Q: The target is the hydrogenase maturation factor HypA from Ignavibacteriota: MHELSVAQSIVEIIQQHVPRSEWERVAAVRLKIGAIAGVVPESLEFSFQAITAESTMSHARLEIESIPFRIHCHTCLTTAENEIGVAQCSSCGSTDTNIISGSELDVSEIEIADPEAVRP
The starting nanobody, numbered sequentially along its chain, is: QVQLVESGGGLVRTGGSLRLSCAASGSLSSEVLTKWYRQAPGLQREWIATIGSKGRAIYASSVEGRFTGSRENEETVYLYLNNLEPEDTAVYYCEVRDIRRKRAYWGQGTQVTVSS

This is the structural model for those sequences.
């Protein structure tokens, strides 16, 4: 299950960057997920909940930013969102392009809450 | 603005069953998670179930095997409470996270009381 493996990796990243004594204070984990990363955001959040639900990270939520598929055309010198997986420039038809975004699968921020501020 | 309404709570004897519902007053996206919590007087709120947009569900160990969640559609989820015990007495809340809209909604809760 691809999303389960990704969720496990996110937990490992948190554990690498956050001291164990502060894991229960993780409020949010901000992610960038590209259009061609092969990860369904709802399935990822479900899997993350499944592995953290009865742990010290149970308060953590995922906040997912979707990143569009974009290419840069070296002929036109433009960057634009393109049809998923199509690396041909829609303006001039050139195949001399680079993928600029769309494969992201990154943790961009881990939010740690003050215990007093988070508790109702 | 979407509002959630829990319903289906009530008074039931030990061993009894109830069906709770969580219904949204407006449209949600196709990517939603519905989470159920409960809170007994004087205790911290306890997560008990999560139901995905396609109906997959996970449960807290305290209720697994007795409670079953199901999704009718994006706006409506049920939680079937079976073999209820006095310890299940609590206010039951639903939370919906709309992943596409990046919004979370809570209901006001529905009371479940299990008598011995």
């Amino acid at each position: 299950m691809h999303e389960l493996s990704v969720a496990q990796s996110i937990v490992e990243i948190i554990q690498q960057h956050v001291p164990r004594s502060e894991w229960e204070r993780v409020a949010a984990v901000r992610l960038k997920i590209g259009a061609i990363a092969g990860v369904v955001p709802e399935s990822l959040e479900f899997s993350f909940q499944a592995i953290t639900a009865e742990s010290t990270m149970s308060h953590a939520r995922l906040e997912i930013e979707s990143i569009p598929f974009r290419i840069h055309c070296h002929t036109c010198l433009t960057t634009a969102e393109n049809e998923i997986g199509v690396a041909q420039c829609s303006s001039c038809g050139s195949t001399d392009t680079n993928i600029i975004s769309g494969s992201e699968l990154d943790v961009s921020e881990i939010e740690i809450a003050d215990p007093e501020a988070v508790r109702p | 603005q979407v509002q959630l309404v829990e319903s289906g709570g009530g008074l039931v004897r030990t061993g009894g069953s109830l069906r709770l519902s969580c219904a949204a007053s407006g449209s949600l996206s196709s990517e939603v998670l519905t989470k159920w919590y409960r809170q007994a007087p004087g205790l911290q709120r306890e997560w008990i179930a999560t139901i995905g947009s396609k109906g997959r569900a996970i449960y807290a160990s305290s209720v697994e095997g007795r409670f079953t969640g199901s999704r009718e559609n994006e706006e409506t989820v049920y939680l079937y409470l079976n073999n209820l015990e006095p310890e299940d007495t609590a206010v039951y809340y639903c939370e919906v996270r709309d992943i596409r809209r990046k919004r979370a909604y809570w209901g006001q809760g529905t009371q479940v009381t299990v008598s011995s």

A: All structures and binding effects here are computed rather than measured, so they may be mistaken.

Q: What does L33I+G52Q in the binder do to affinity?

A: It reduces predicted affinity. L33 in CDR1 rests against the target's helical E42, E45 and F46, while G52 in CDR2 grazes E42 and F46. Altered branching or added bulk may crowd that helix, but the variant has no reliable pose. The starting design remains the incumbent.

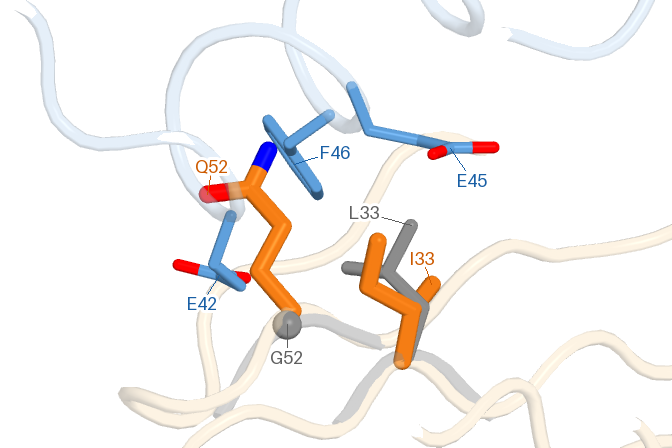
L33I+G52Q overlaid near target E42, E45 and F46, with old side chains gray, new ones orange and target residues blue. Each close-up shows one of several predicted models, with close polar atoms joined by dashes; the text goes by what most predictions agree on, which may be fewer bonds.

Q: Does the T50S+I99T variant bind more tightly or more loosely?

A: More loosely, by prediction. T50 in CDR2 touches target F46, and I99 in CDR3 touches target E45. Both substitutions trim nonpolar surface, which may cost packing, though the variant's placement is uncertain.

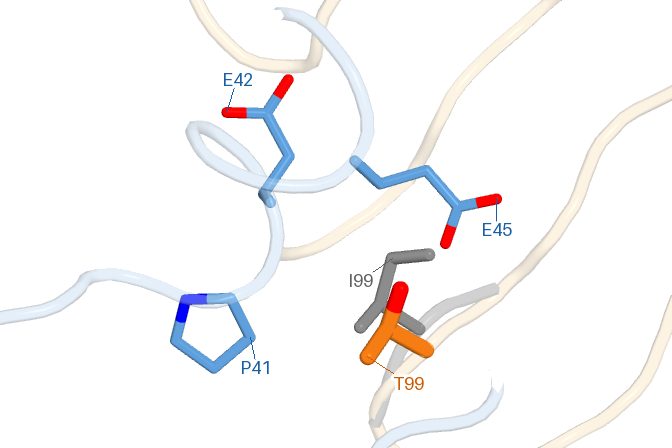
I99T overlaid near target P41, E42 and E45.

Q: Suppose I58L is introduced. What happens to binding?

A: It is predicted to improve, making this the incumbent. Both side chains at this CDR2 position contact target F46, Q49 and A50, but the hydrogen bond to Q49 passes from binder K35 to T50. Leucine's shape may suit this largely nonpolar patch better.

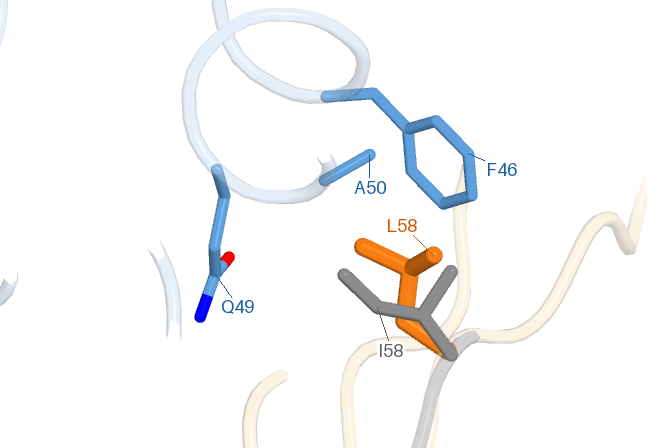
I58L beside target F46, Q49 and A50.

Q: Would swapping the incumbent for the R56E variant improve binding?

A: No, it is a large predicted setback. R56 in CDR2 lies against target F46, and the variant cannot be placed reliably. Reversing the charge near the target's acidic E42 may be costly in this background.

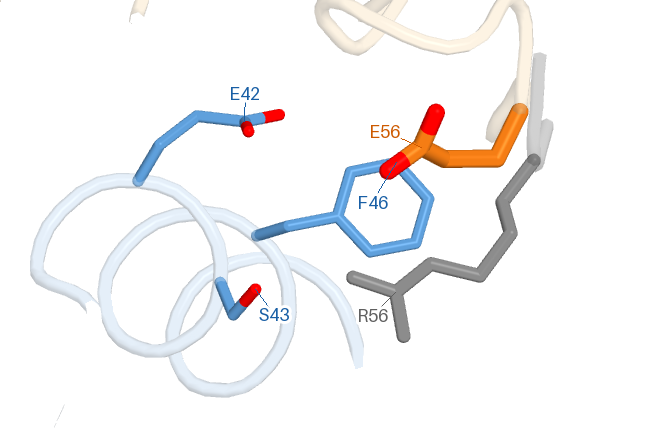
R56E near target E42, S43 and F46.

Q: After T50F+L58I, does the nanobody bind more or less avidly?

A: Far less avidly, as modelled, with no dependable pose. Phenylalanine cannot keep T50's hydrogen bond to target Q49 and may crowd target F46, while L58I reverses the earlier gain.

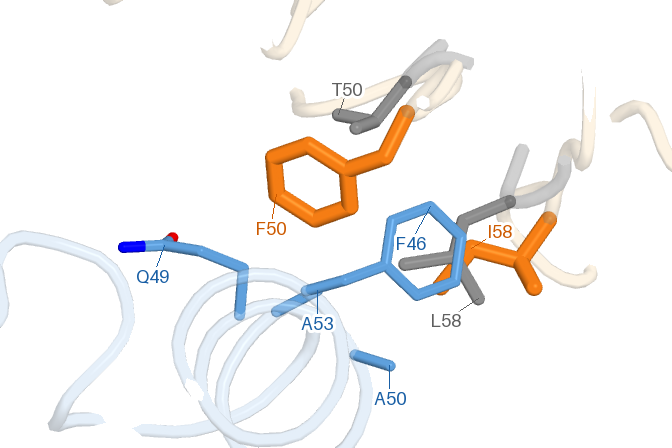
T50F+L58I near target F46, Q49, A50 and A53.

Q: What does R97W do to affinity?

A: It sharply reduces predicted affinity. R97 in CDR3 forms a salt bridge with target E45, which neutral tryptophan cannot keep. That loss may matter here, although the new pose is uncertain.

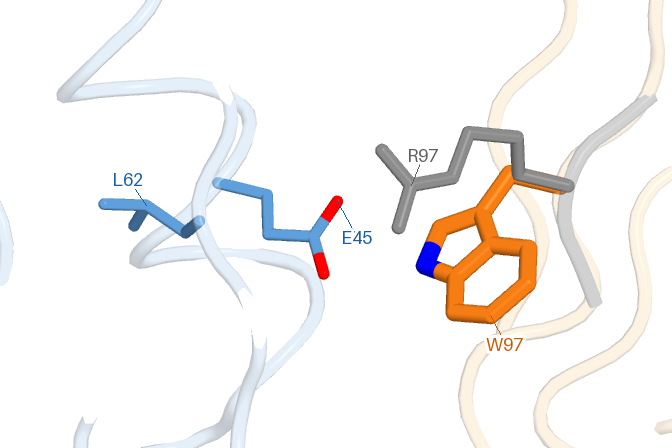
R97W overlaid near target E45 and L62.

Q: Does A57T+L58I bind more tightly or more loosely?

A: More loosely, the prediction says. Position 57 in CDR2 only brushes target F46 either way. Isoleucine at 58 keeps target F46 and A50 but loses Q49, whose hydrogen bond returns from binder T50 to K35. Given round three, the reversion is the likelier cause.

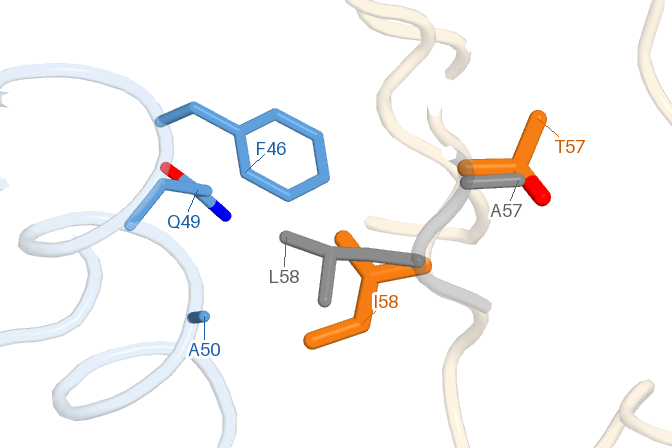
A57T+L58I beside target F46, Q49 and A50.

Q: Suppose T50Y+I99K goes in. What happens?

A: Computed binding weakens greatly, and no clear pose emerges. Tyrosine may be too large for T50's place against target F46 and Q49. Lysine brings a flexible, charged chain where I99 now meets target P41 and E42. Either could be responsible.

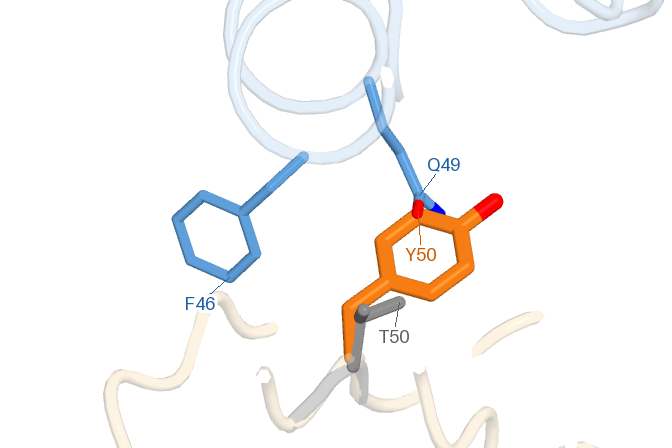
T50Y overlaid near target F46 and Q49.

Q: Would R56E+A57T improve on the incumbent?

A: No, it is a large modelled setback, without a trustworthy pose. R56 leans on target F46 and A57 skims it. Threonine evidently does not offset the charge reversal next door.

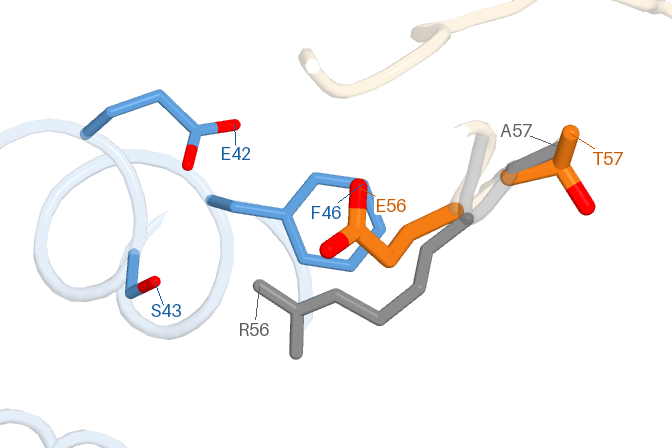
R56E+A57T overlaid near target E42, S43 and F46.

Q: After R56E+R97W, is binding more or less avid?

A: More avid, by prediction, so both substitutions carry forward, although each alone fares far worse. W97 trades the salt bridge with target E45 for a hydrogen bond and lies against the strand residues R61 and E63. E56 still contacts target F46, despite the like charge of E42 nearby. Binder E95 gains a salt bridge to target R61, and binder W106 reaches target P120. Meanwhile, L33 leaves target E42, and binder T50 and S61 lose hydrogen bonds to target Q49 and E54. The pair may allow a shifted fit that neither supports alone.

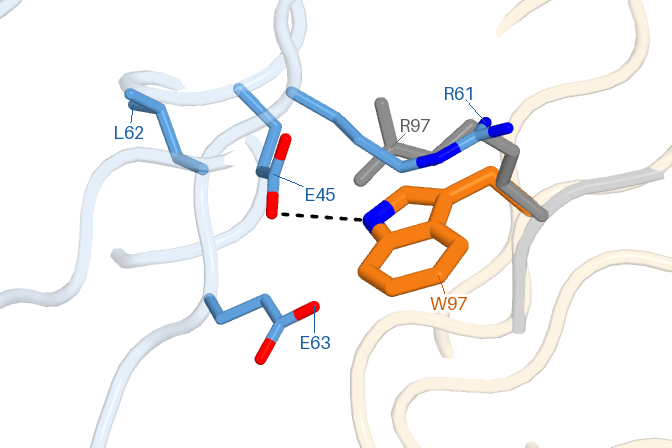
R97W near target E45, R61, L62 and E63, with the old binder overlaid on the new pose.

Q: What does L33F+W97Y do to affinity?

A: It greatly lowers predicted affinity and leaves the pose unresolved. Phenylalanine may overfill L33's space against target E45 and F46. Tyrosine may fail to span target E45, R61 and E63 as W97 does.

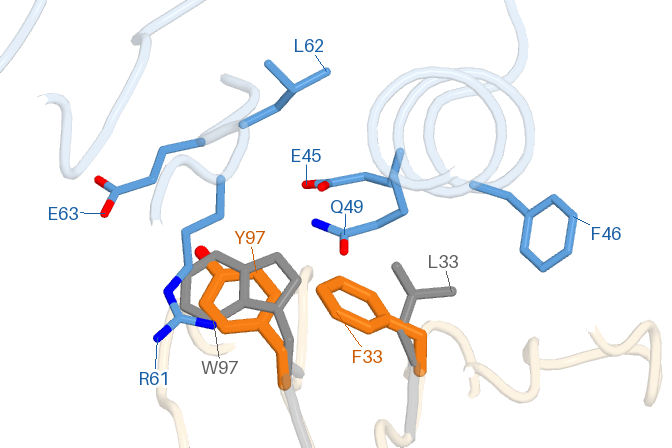
L33F+W97Y overlaid near target E45, F46, Q49, R61, L62 and E63.

Q: Does the E56D variant hold on more tightly or more loosely?

A: Far more loosely, as computed. The shorter aspartate still touches target F46 and no longer sits close to target E42's like charge, so the contacts do not explain the drop.

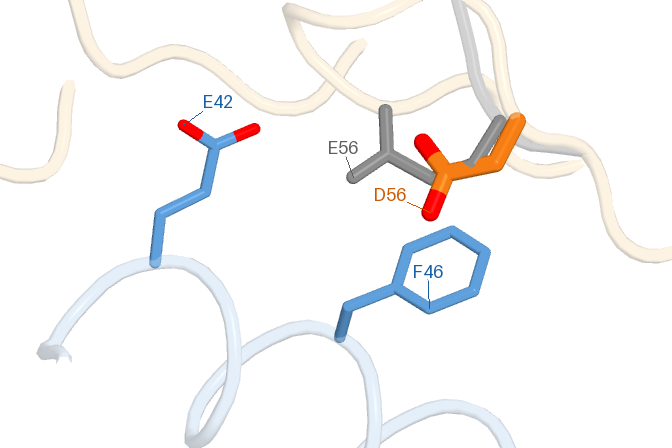
E56D beside target E42 and F46.

Q: Suppose K54Y+A57T is introduced. What follows?

A: Binding is expected to improve, giving a new incumbent. In CDR2, K54's salt bridge with target E42 gives way to tyrosine packing, while T57 still only grazes target F46. Binder E31 gains contact with E42 as S53 loses a hydrogen bond to it, and T50 regains packing and a hydrogen bond with target Q49. A ring covering E42 may be worth more than the charge pair, but neither substitution is tested alone.

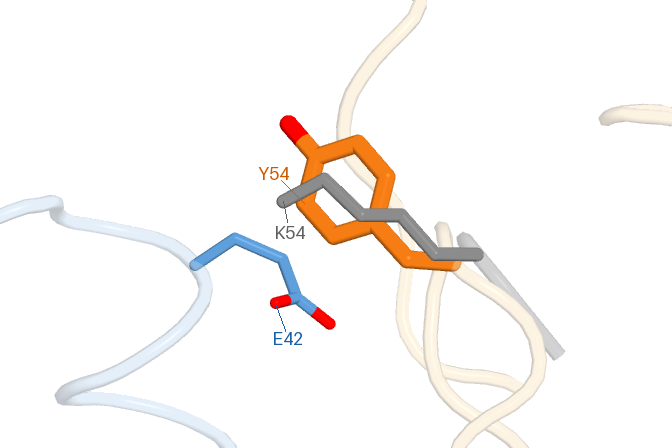
K54Y beside target E42.

Q: Would switching to R100K+A104L be an improvement?

A: No, it is a predicted setback. In CDR3, neither residue at 100 makes lasting contact with the target. L104 settles against target R61, which alanine hardly reaches, but binder K102 loses packing with target I64. That loss may outweigh the gain.

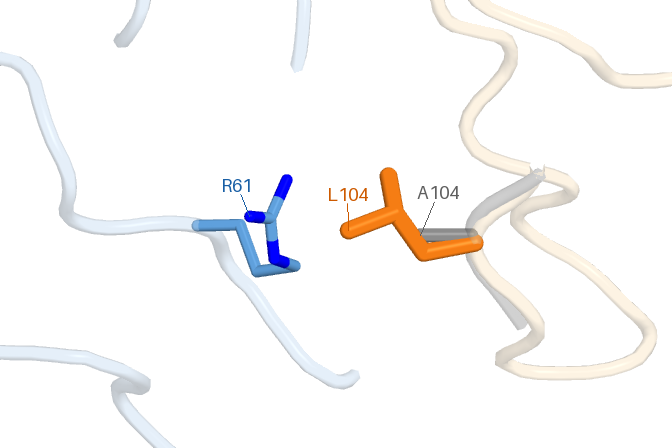
A104L beside target R61.

Q: After T50R+E95M, does it bind more or less avidly?

A: Much less avidly, as modelled, and with no reliable placement. Arginine may be too long for T50's spot against target F46 and Q49, and methionine in CDR3 cannot keep E95's salt bridge to target R61.

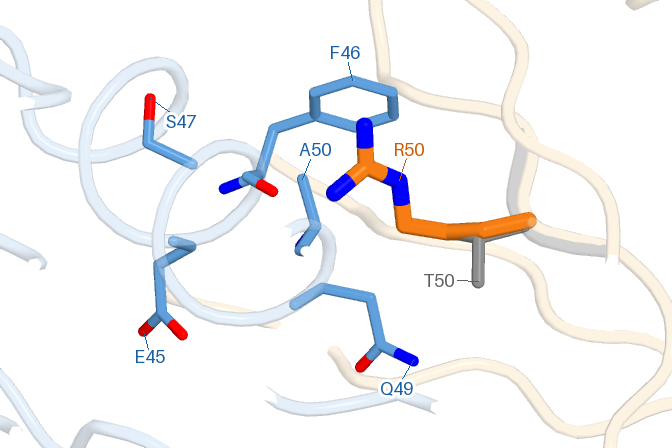
T50R overlaid near target E45, F46, S47, Q49 and A50.

Q: What does Y54F+K102R do to affinity?

A: It cuts predicted affinity steeply. F54 still covers target E42 but lacks the hydroxyl, and binder E31 loses contact there. K102 in CDR3 lies along target E63 and I64 and hydrogen-bonds to the I64 backbone, whereas arginine only skims them and E65. Losing that hold on the strand may contribute, despite a new hydrogen bond from binder R45 to the target's P120 backbone.

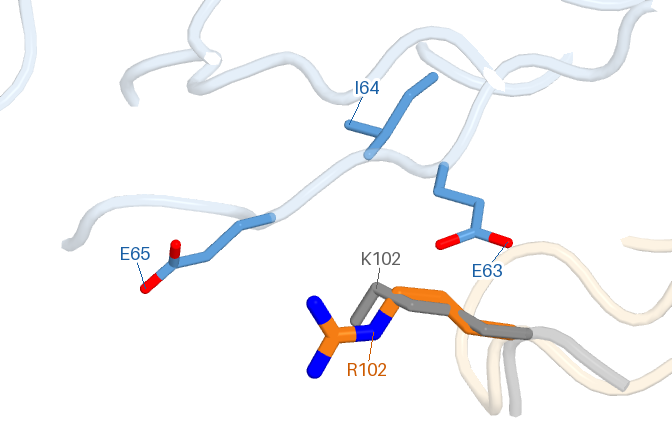
K102R beside target E63, I64 and E65.

Q: Does E31S+A104L bind more tightly or more loosely?

A: More tightly, by prediction, so it becomes the incumbent. S31 in CDR1 keeps contact with target E42 and adds a hydrogen bond, as does Y54, while L104 rests on target R61. Binder E56 is no longer close to E42, though binder K35 nears the like-charged R61. L33 loses target E45, and S53 loses its backbone hydrogen bond to E42. Replacing an acid with a hydroxyl beside E42 plausibly helps, but the two effects are not separated.

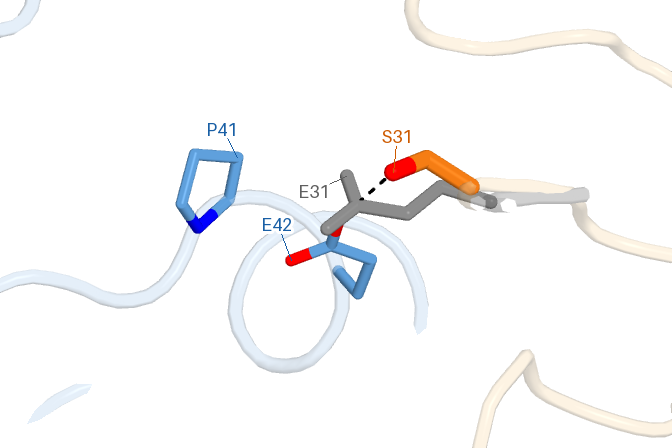
E31S beside target P41 and E42.

Q: Suppose L58R+E95V is made. What happens to binding?

A: It is predicted to weaken greatly, with no settled pose. Arginine puts a charge where L58 meets the nonpolar target F46 and A50, and valine removes E95's salt bridge to target R61. Both may hurt.

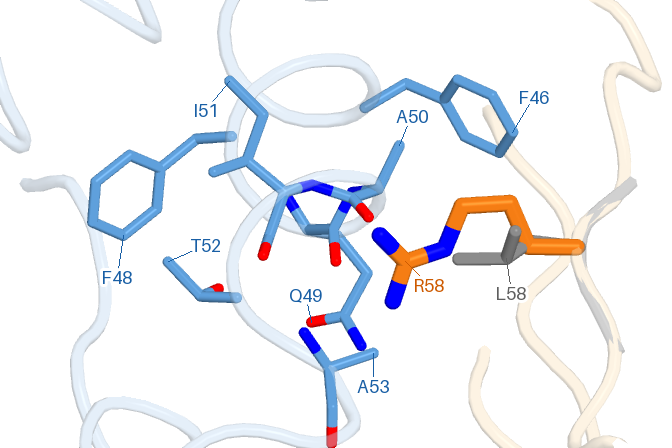
L58R overlaid near target F46, Q49, A50 and A53.

Q: Which design is best overall?

A: The one carrying E31S+K54Y+R56E+A57T+I58L+R97W+A104L, predicted to bind far better than the start, with a confidently modelled interface: QVQLVESGGGLVRTGGSLRLSCAASGSLSSSVLTKWYRQAPGLQREWIATIGSYGETLYASSVEGRFTGSRENEETVYLYLNNLEPEDTAVYYCEVWDIRRKRLYWGQGTQVTVSS

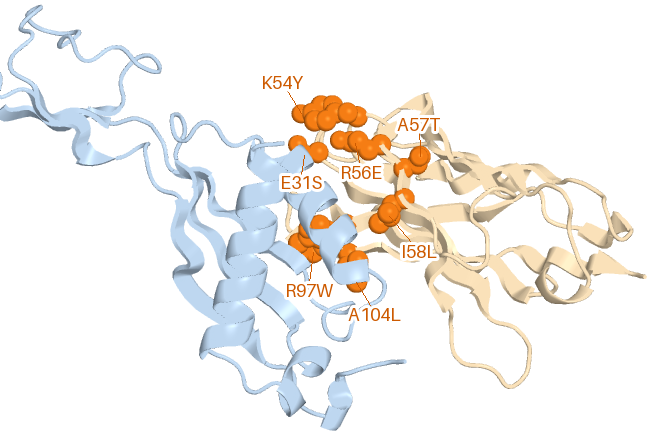
The final complex, with the target pale blue, the binder pale orange and side chains that differ from the start as orange spheres.

Q: What does this target want from a binder?

A: The predictions favor covering both its helix and its strand. On the helix, target E42 suits neutral hydrogen-bond donors, the binder's S31 and Y54. Target F46, Q49 and A50 suit leucines at binder 33 and 58 and a compact threonine at 50. Along the target strand from R61 to I64, binder E95 supplies a salt bridge, W97 and L104 supply packing, and W97 and K102 hydrogen-bond to the backbone. E56 and W97 are favored when introduced together, but not singly.

The predictions disfavor aspartate at binder 56 and isoleucine at 58. Variants with bulky residues at 50, arginine at 58, or replacements for L33, E95, I99 or K102 also fare poorly, although that evidence comes from paired substitutions.